# Side-chain swaps in a nanobody against a Pseudoduganella acylphosphatase

Target, an acylphosphatase from Pseudoduganella: MAIRLIIEGTVQGVGFRHALATEATALGLDGWVCNRRDGTVEACLRGPQDQVEALAAWSRHGPPGARVTGLTRTVADDGEIAGNGFHIAATR

Starting binder, a 121-residue nanobody: EVQLVESGGGTVQPGGSLRLSCEVSGTISSIYDGGWDRQAPGKQRELVATITSSGVIVYADSVKGRFAISRDKDKNTVYLEMNNLKPEDTAVYYCDVFEDKGGRYTPLGSWGQGTQVTVSS

Predicted starting complex, target first:
């Protein structure tokens, strides 16, 4: 299962990407997370349905200091996630 | 309109137990997950636990094994059972509910007053 998250709010400069990557790695998910220039955080997640849903649920809250005001979940193409593992990607 | 009523807080000794309730009123089909955050004096608000509409549960590491989140969809109520309470659990606890509209989740619970939990010896 592969999904994309767009996470809105006070989500940059609060350690969101690192916290999300840590949680995703602990759950055994593949994918990436990045900041976007519009102030949002974007993540693509690939893995078992329950683990993907758990990370999406975590992402609605984020790390301490974050304030999520909106989260959009869409289906992602398998080709958007190359290889195994989870990493922080360059700002877009 | 969705409204949240938090209850169940109080003062207990270390090792004690409390059960928090969050009753959600309004259109049931617009509620996708419920959860609890907390904020201690001088600290940032943090996730405690969340449960999704499909029953997936996430806990903060600091409460795993001591707290249990559940929901009763028939009563539109989210519960947090807190056992083996410690002084560091002292905080205002806030019910968090996210509404799902067309794949976009927005929070509804961040405006509540919360319920105070105090653990003191």
């Amino acid at each position: 299962m592969a999904i994309r998250l767009i996470i809105e709010g006070t989500v940059q400069g609060v350690g969101f990407r690192h916290a999300l990557a840590t949680e995703a790695t602990a759950l055994g998910l593949d994918g990436w997370v990045c900041n976007r220039r519009d102030g949002t955080v974007e993540a693509c997640l690939r893995g078992p349905q329950d683990q993907v849903e758990a990370l999406a649920a975590w992402s609605r809250h984020g790390p301490p200091g974050a304030r999520v005001t909106g989260l959009t979940r869409t289906v992602a193409d398998d080709g958007e996630i190359a290889g195994n593992g989870f990493h922080i990607a360059a700002t877009r | 309109e969705v409204q949240l009523v938090e209850s169940g807080g109080g003062t207990v000794q270390p090792g004690g137990s409390l059960r928090l309730s969050c009753e959600v009123s309004g259109t049931i089909s617009s509620i996708y997950d419920g959860g609890w955050d907390r904020q201690a004096p001088g600290k940032q608000r943090e996730l405690v636990a969340t449960i999704t509409s499909s029953g997936v549960i996430v806990y903060a590491d600091s409460v795993k094994g001591r707290f249990a989140i559940s929901r009763d969809k028939d009563k539109n109520t989210v519960y947090l059972e807190m056992n083996n309470l410690k002084p560091e659990d002292t905080a205002v606890y806030y019910c968090d509910v996210f509404e799902d509209k067309g794949g976009r989740y927005t929070p509804l619970g961040s405006w509540g007053q919360g319920t105070q939990v105090t653990v003191s010896s």

The site combines a helical face of the target, running from Q49 to H61, with a loop at P64 and G65 and strand residues E8 and V68 to T74. The binder's CDR2 lies on the helix, CDR3 follows the strand, and CDR1 and CDR3 meet at target R60. Numbering is sequential along each chain and follows no antibody scheme.

All structures and binding outcomes here are computed predictions, and none comes from an experiment. Each candidate carries one or more binder swaps and is compared with the incumbent, the best design so far.

## CDR1 and CDR3 around target R60

The first candidate is D33S+T52D+F98L. Binder D33 in CDR1 forms a salt bridge with target R60, F98 in CDR3 rests against the same arginine, and T52 in CDR2 hydrogen-bonds to target E53. The predicted effect is strongly negative, and no reliable pose emerges. Removing the acid from R60 and placing another beside E53 may both be costly, but the swaps cannot be separated.

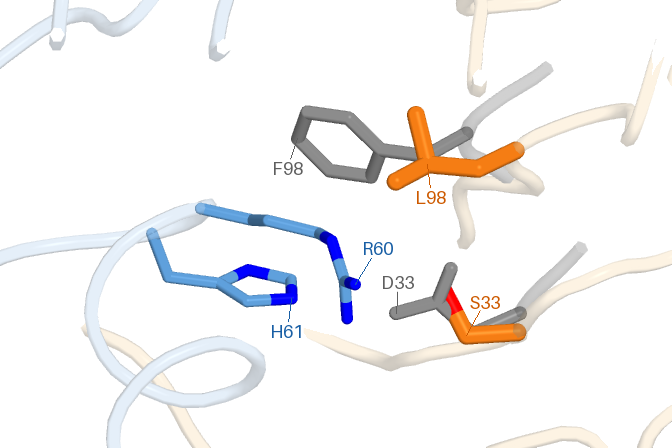
F98L and D33S near target R60 and H61, overlaid on the incumbent's pose, with old side chains gray, new ones orange and target residues blue. Dashes in these pictures mark polar contacts in a single prediction; the text counts only contacts that most of the models share.

F98P changes only the phenylalanine that lies against target R60. This candidate is predicted to bind worse. Proline still touches R60, and binder D96 gains a salt bridge to it. However, binder D33 stops packing on R60, T50 loses its packing on target H61, and T52 loses its hydrogen bond to target E53. Proline's constrained backbone may disturb the fit of the neighboring loops.

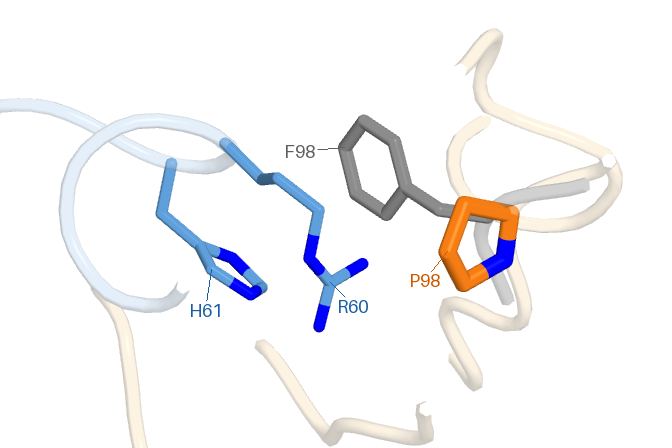
F98P beside target R60 and H61.

S110Y replaces a CDR3 serine that has no lasting contact with the target. Predicted binding is essentially unchanged, and the starting design remains the incumbent. The tyrosine finds no steady partner either, which suggests that this position lies outside the interface.

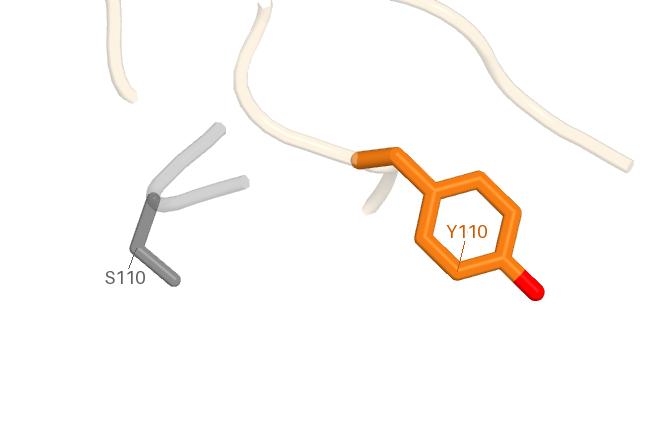
S110Y, with the old binder overlaid on the new pose and no target residue close enough to draw.

## The strand edge and the helix face

In D33E+G103R+Y105R, the first swap lengthens the acid paired with target R60. Binder G103 and Y105 make backbone hydrogen bonds with target R73 and L71 respectively, and the tyrosine also leans on R60 and L71. The candidate comes out about level in the prediction and is not kept. The salt bridge and both backbone bonds survive, probably because glutamate keeps the charge and backbone pairing tolerates varied side chains. Binder R105 gives up the packing on L71 and sits near the like charge of R73, while the bond from binder T52 to target E53 disappears.

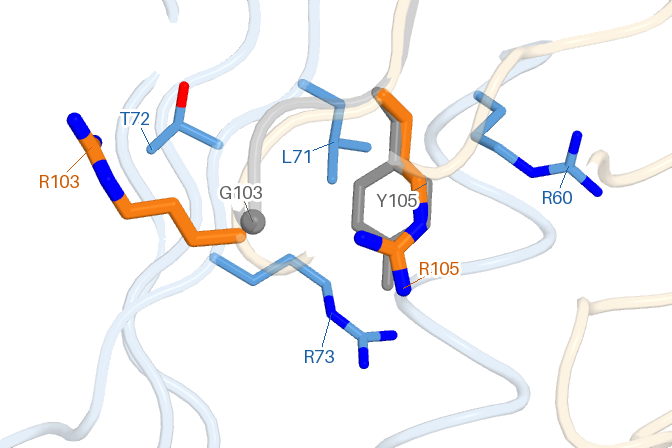
Y105R and G103R among target R60, L71, T72 and R73.

S54L+F98L+S110N alters the CDR2 serine that hydrogen-bonds to target E53, the phenylalanine on target R60, and the serine with no steady partner. The result is a much poorer predicted binder, with no dependable pose. Leucine cannot hydrogen-bond to E53 through its side chain, which may contribute, although F98L is also shared with the first candidate.

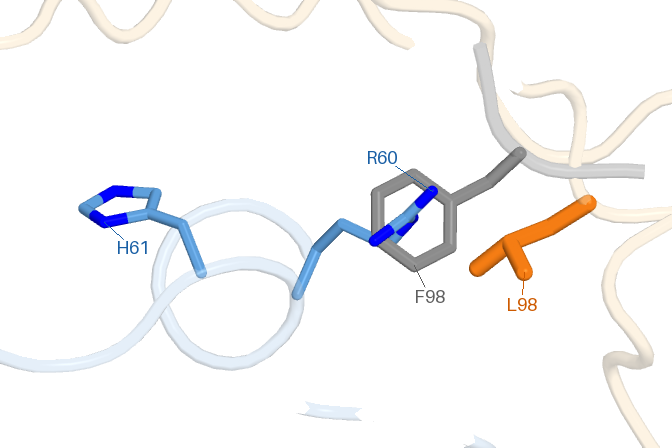
F98L near target R60 and H61.

V56L+F98W+S110T enlarges binder V56, which rests on target E53 and A54, and F98, which rests on target R60, and again varies position 110. It comes out behind in the prediction. L56 trades A54 for target Q49, W98 additionally reaches target V68 and G70, and binder D33 gains a salt bridge to target R73. Meanwhile, binder T50 loses its packing on target A57 and H61, and T52 its bond to E53. The added bulk may shift CDR2 on the helix.

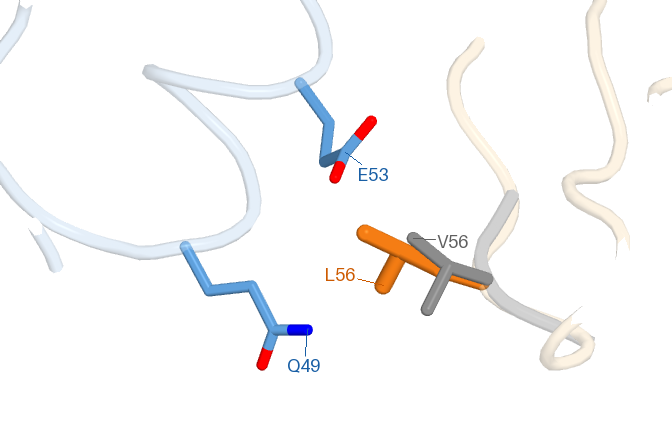
V56L beside target Q49 and E53, with the old binder overlaid on the new pose.

## CDR2 at the helix and CDR3 alongside it

S54R replaces the serine that hydrogen-bonds to target E53. The swap is predicted to boost binding, and this candidate becomes the incumbent. The arginine lies against E53 and forms salt bridges with both it and target D50. These acids are about one helical turn apart, so a long, positively charged side chain can plausibly serve both where serine reached only one.

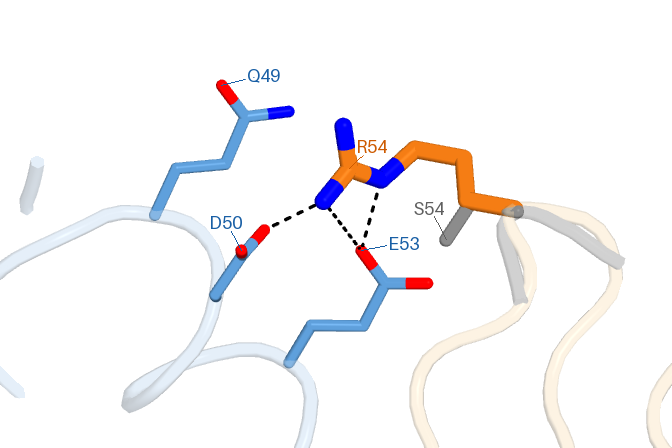
S54R with target Q49, D50 and E53.

On this background, F98M puts a flexible chain in place of the ring against target R60. The predicted effect is negative. Methionine keeps that contact, but a hydrogen bond that binder T50 makes to target H61 in the incumbent is lost. The cost may therefore be indirect.

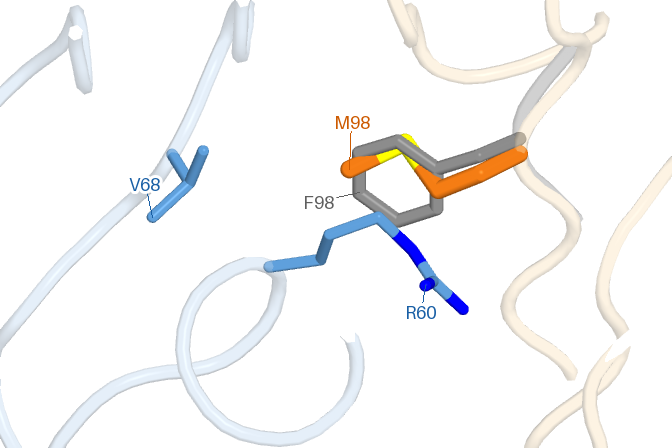
F98M near target R60 and V68.

P107N removes a CDR3 proline that sits against target T69. The candidate is a poorer predicted binder. Asparagine only grazes target V68 and T69, so the proline probably supplies a closer fit and may also steady the loop.

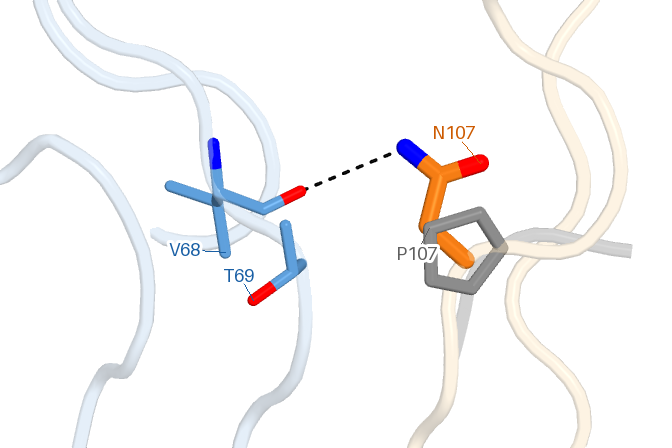
P107N beside target V68 and T69.

R54M+Y105F+T106S changes the arginine bridging target D50 and E53, the tyrosine on target R60 and L71, and a threonine that brushes target T69 and G70. It is predicted to bind far worse. M54 has no stable contact, and neighboring binder T52 lets go of E53. F105 keeps the backbone bond and the contact with R60 but no longer packs on L71, while S106 remains peripheral. The lost salt bridges are a likely cause, though not an isolated one.

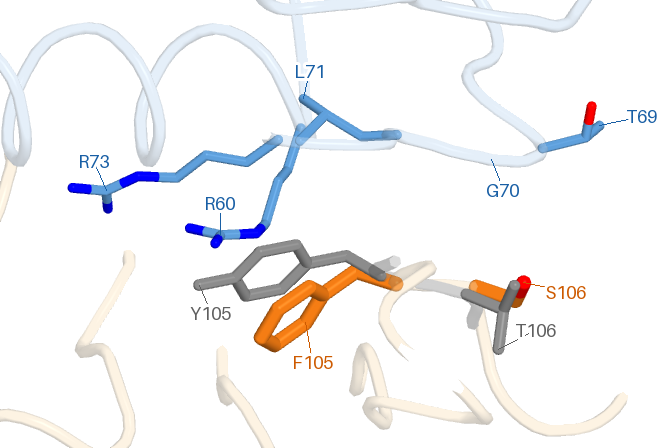
Y105F and T106S near target R60, T69, G70, L71 and R73.

## Target R60, H61 and the adjoining strand

Y105T alone shrinks the side chain lying on target R60 and L71. This candidate comes out ahead in the prediction and becomes the incumbent, carrying R54 and T105. Threonine keeps the R60 contact and the backbone bond to L71, though not the packing on L71, and binder F98 now also meets target H61. Side chains branched at the beta carbon favor an extended backbone, which may suit pairing with the target's strand.

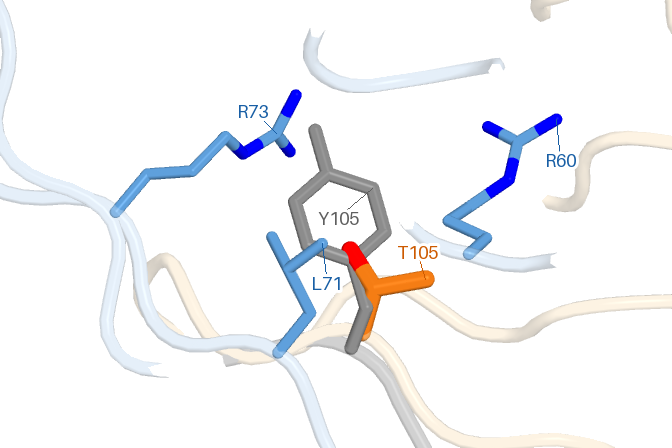
Y105T among target R60, L71 and R73.

D33W+T50L+R54V makes three polar binder positions hydrophobic. D33 pairs with target R60, T50 lies on target A57 and H61 and hydrogen-bonds to the histidine, and R54 bridges target D50 and E53. The swaps are predicted to diminish binding sharply, and the model settles on no trustworthy pose. None of the new side chains can form a salt bridge, which probably leaves the target's charges poorly matched.

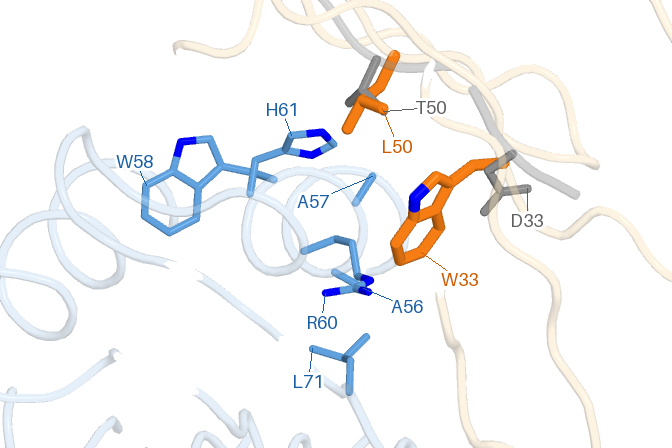
D33W and T50L near target A57, R60, H61 and L71.

G103E adds an acidic side chain where the binder's backbone hydrogen-bonds to target R73. The candidate is predicted to bind worse. The backbone bond persists and no salt bridge to R73 appears, so the contacts do not explain the decline.

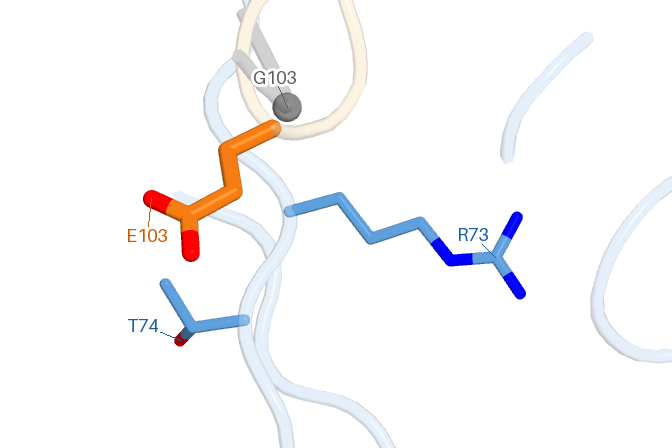
G103E beside target R73 and T74.

## CDR3 along target L71 to T74

F98S+G103E+T105I combines that glutamate with swaps at binder F98, which touches target R60 and H61, and T105, which touches R60 and bonds to the backbone of target L71. It is a better predicted binder, and all three swaps pass into the incumbent. I105 packs against target R60, L71 and R73, E103 rests on target T74, and both backbone bonds hold. S98 still touches R60 but leaves H61. Elsewhere, binder Y32 meets R73, D33 hydrogen-bonds to H61, and Q44 reaches target G65.

Isoleucine keeps threonine's branching and adds nonpolar surface, which may help, but no single swap can take the credit. Since G103E alone has a negative predicted effect, it either depends on its neighbors or is outweighed by them.

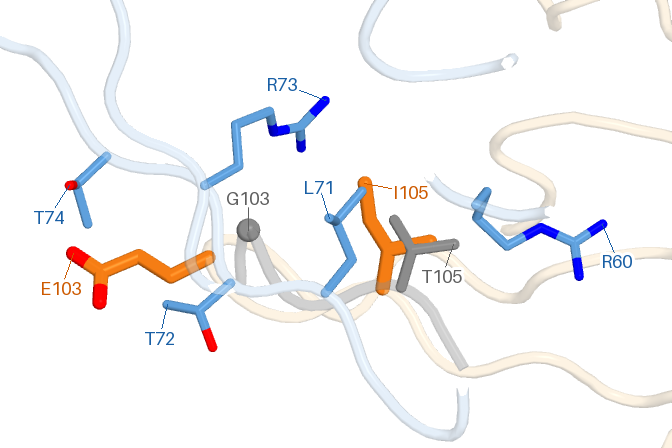
T105I and G103E along target R60, L71, T72, R73 and T74.

R54S+E103G+I105F restores two starting residues and puts a ring at 105. In the incumbent, binder R54 engages target Q49, D50 and E53, E103 lies on target T74, and I105 contacts target R60, L71 and R73. The candidate falls far behind in the prediction. S54 offers only a hydrogen bond to E53, G103 leaves T74, and F105 no longer packs on R73. Three other binder contacts also go: Y32 with R73, D33 with target H61, and E46 with target P64. Losses on both the helix and the strand probably add up.

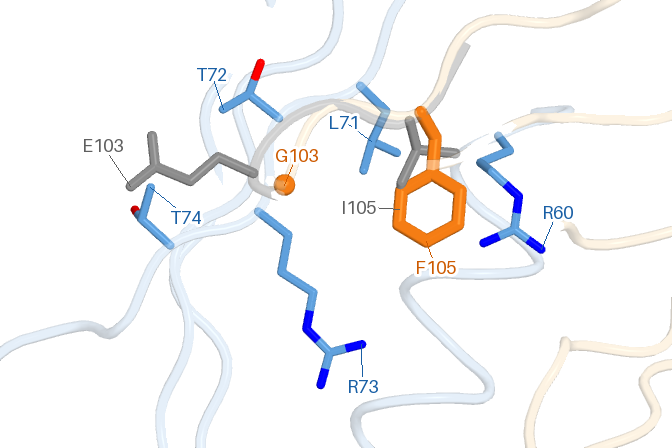
I105F and E103G along target R60, L71, T72, R73 and T74.

I105M changes only the isoleucine nestled among target R60, L71 and R73. The predicted effect is large and negative. Methionine keeps the backbone bond and touches both arginines but no longer packs on L71, and the same contacts of binder Y32, D33 and E46 vanish. New hydrogen bonds from binder S98 to R60 and from R104 to target T72 do not compensate. Because T105 also lacks the L71 packing yet improves the prediction, the loss of beta branching may matter more than that one contact.

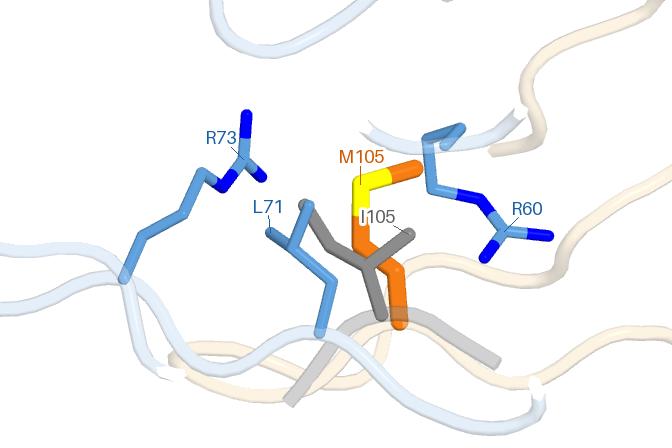
I105M among target R60, L71 and R73.

D96P+E103D+I105L alters binder D96, which forms a salt bridge with target R60 and hydrogen-bonds to target H61, along with E103 on target T74 and I105 on target R60, L71 and R73. This candidate is predicted to bind much worse. P96 only skims R60 and H61, and the shorter D103 misses T74, whereas L105 touches the same residues as isoleucine. Binder T50 and S98 gain hydrogen bonds to R60, but the contacts of Y32 with R73, D33 with H61 and Q44 with target G65 are lost. Removing D96's polar network is a plausible cause, though the other swaps may contribute.

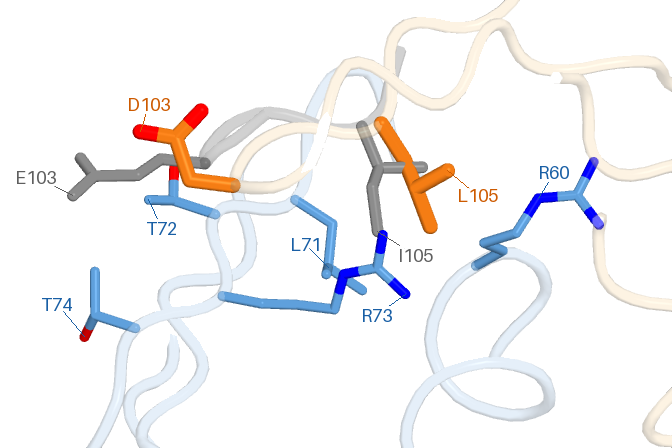
I105L and E103D along target R60, L71, T72, R73 and T74.

## The interface as a whole

The best design overall is the starting nanobody with S54R+F98S+G103E+Y105I. It is predicted to bind far better than the start, and its interface is modelled with confidence.

Final binder: EVQLVESGGGTVQPGGSLRLSCEVSGTISSIYDGGWDRQAPGKQRELVATITSRGVIVYADSVKGRFAISRDKDKNTVYLEMNNLKPEDTAVYYCDVSEDKGERITPLGSWGQGTQVTVSS

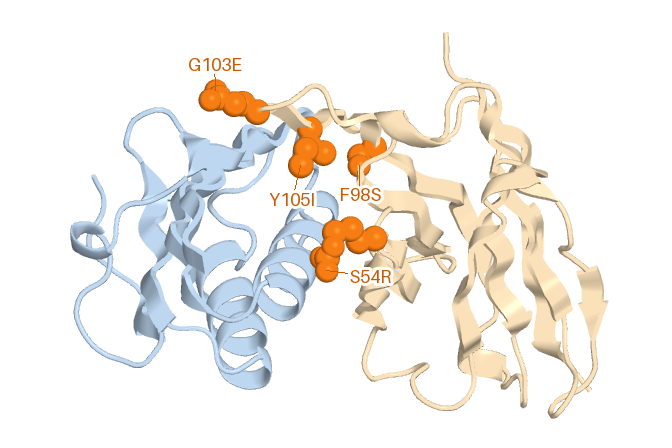
The final complex, with the target pale blue, the binder pale orange and the side chains that differ from the start as orange spheres.

The predictions favor matching the charges along the target's helix. At the acidic end, target D50 and E53 suit an arginine at binder 54, with T52 hydrogen-bonding alongside. Target R60 and H61 suit acids at binder 33 and 96, supported by D37 and T50. Binder V56 and V58 cover the helix around target A54.

Along the strand, the predictions favor backbone pairing from binder 103 and 105 to target R73 and L71, a compact beta-branched residue at 105, and proline at 107 against target T69. Binder D100 and R104 add salt bridges to target R73 and E8, though neither is varied here. Serine at 98 and glutamate at 103 are supported only in combination with I105, and position 110 appears to offer little.

The changes to avoid, by these predictions, are methionine at 105, proline or methionine at 98, and asparagine at 107. Removing the charge at binder 33, 54 or 96 also looks risky, since every candidate that does so falls far behind in the prediction, though always with other swaps present.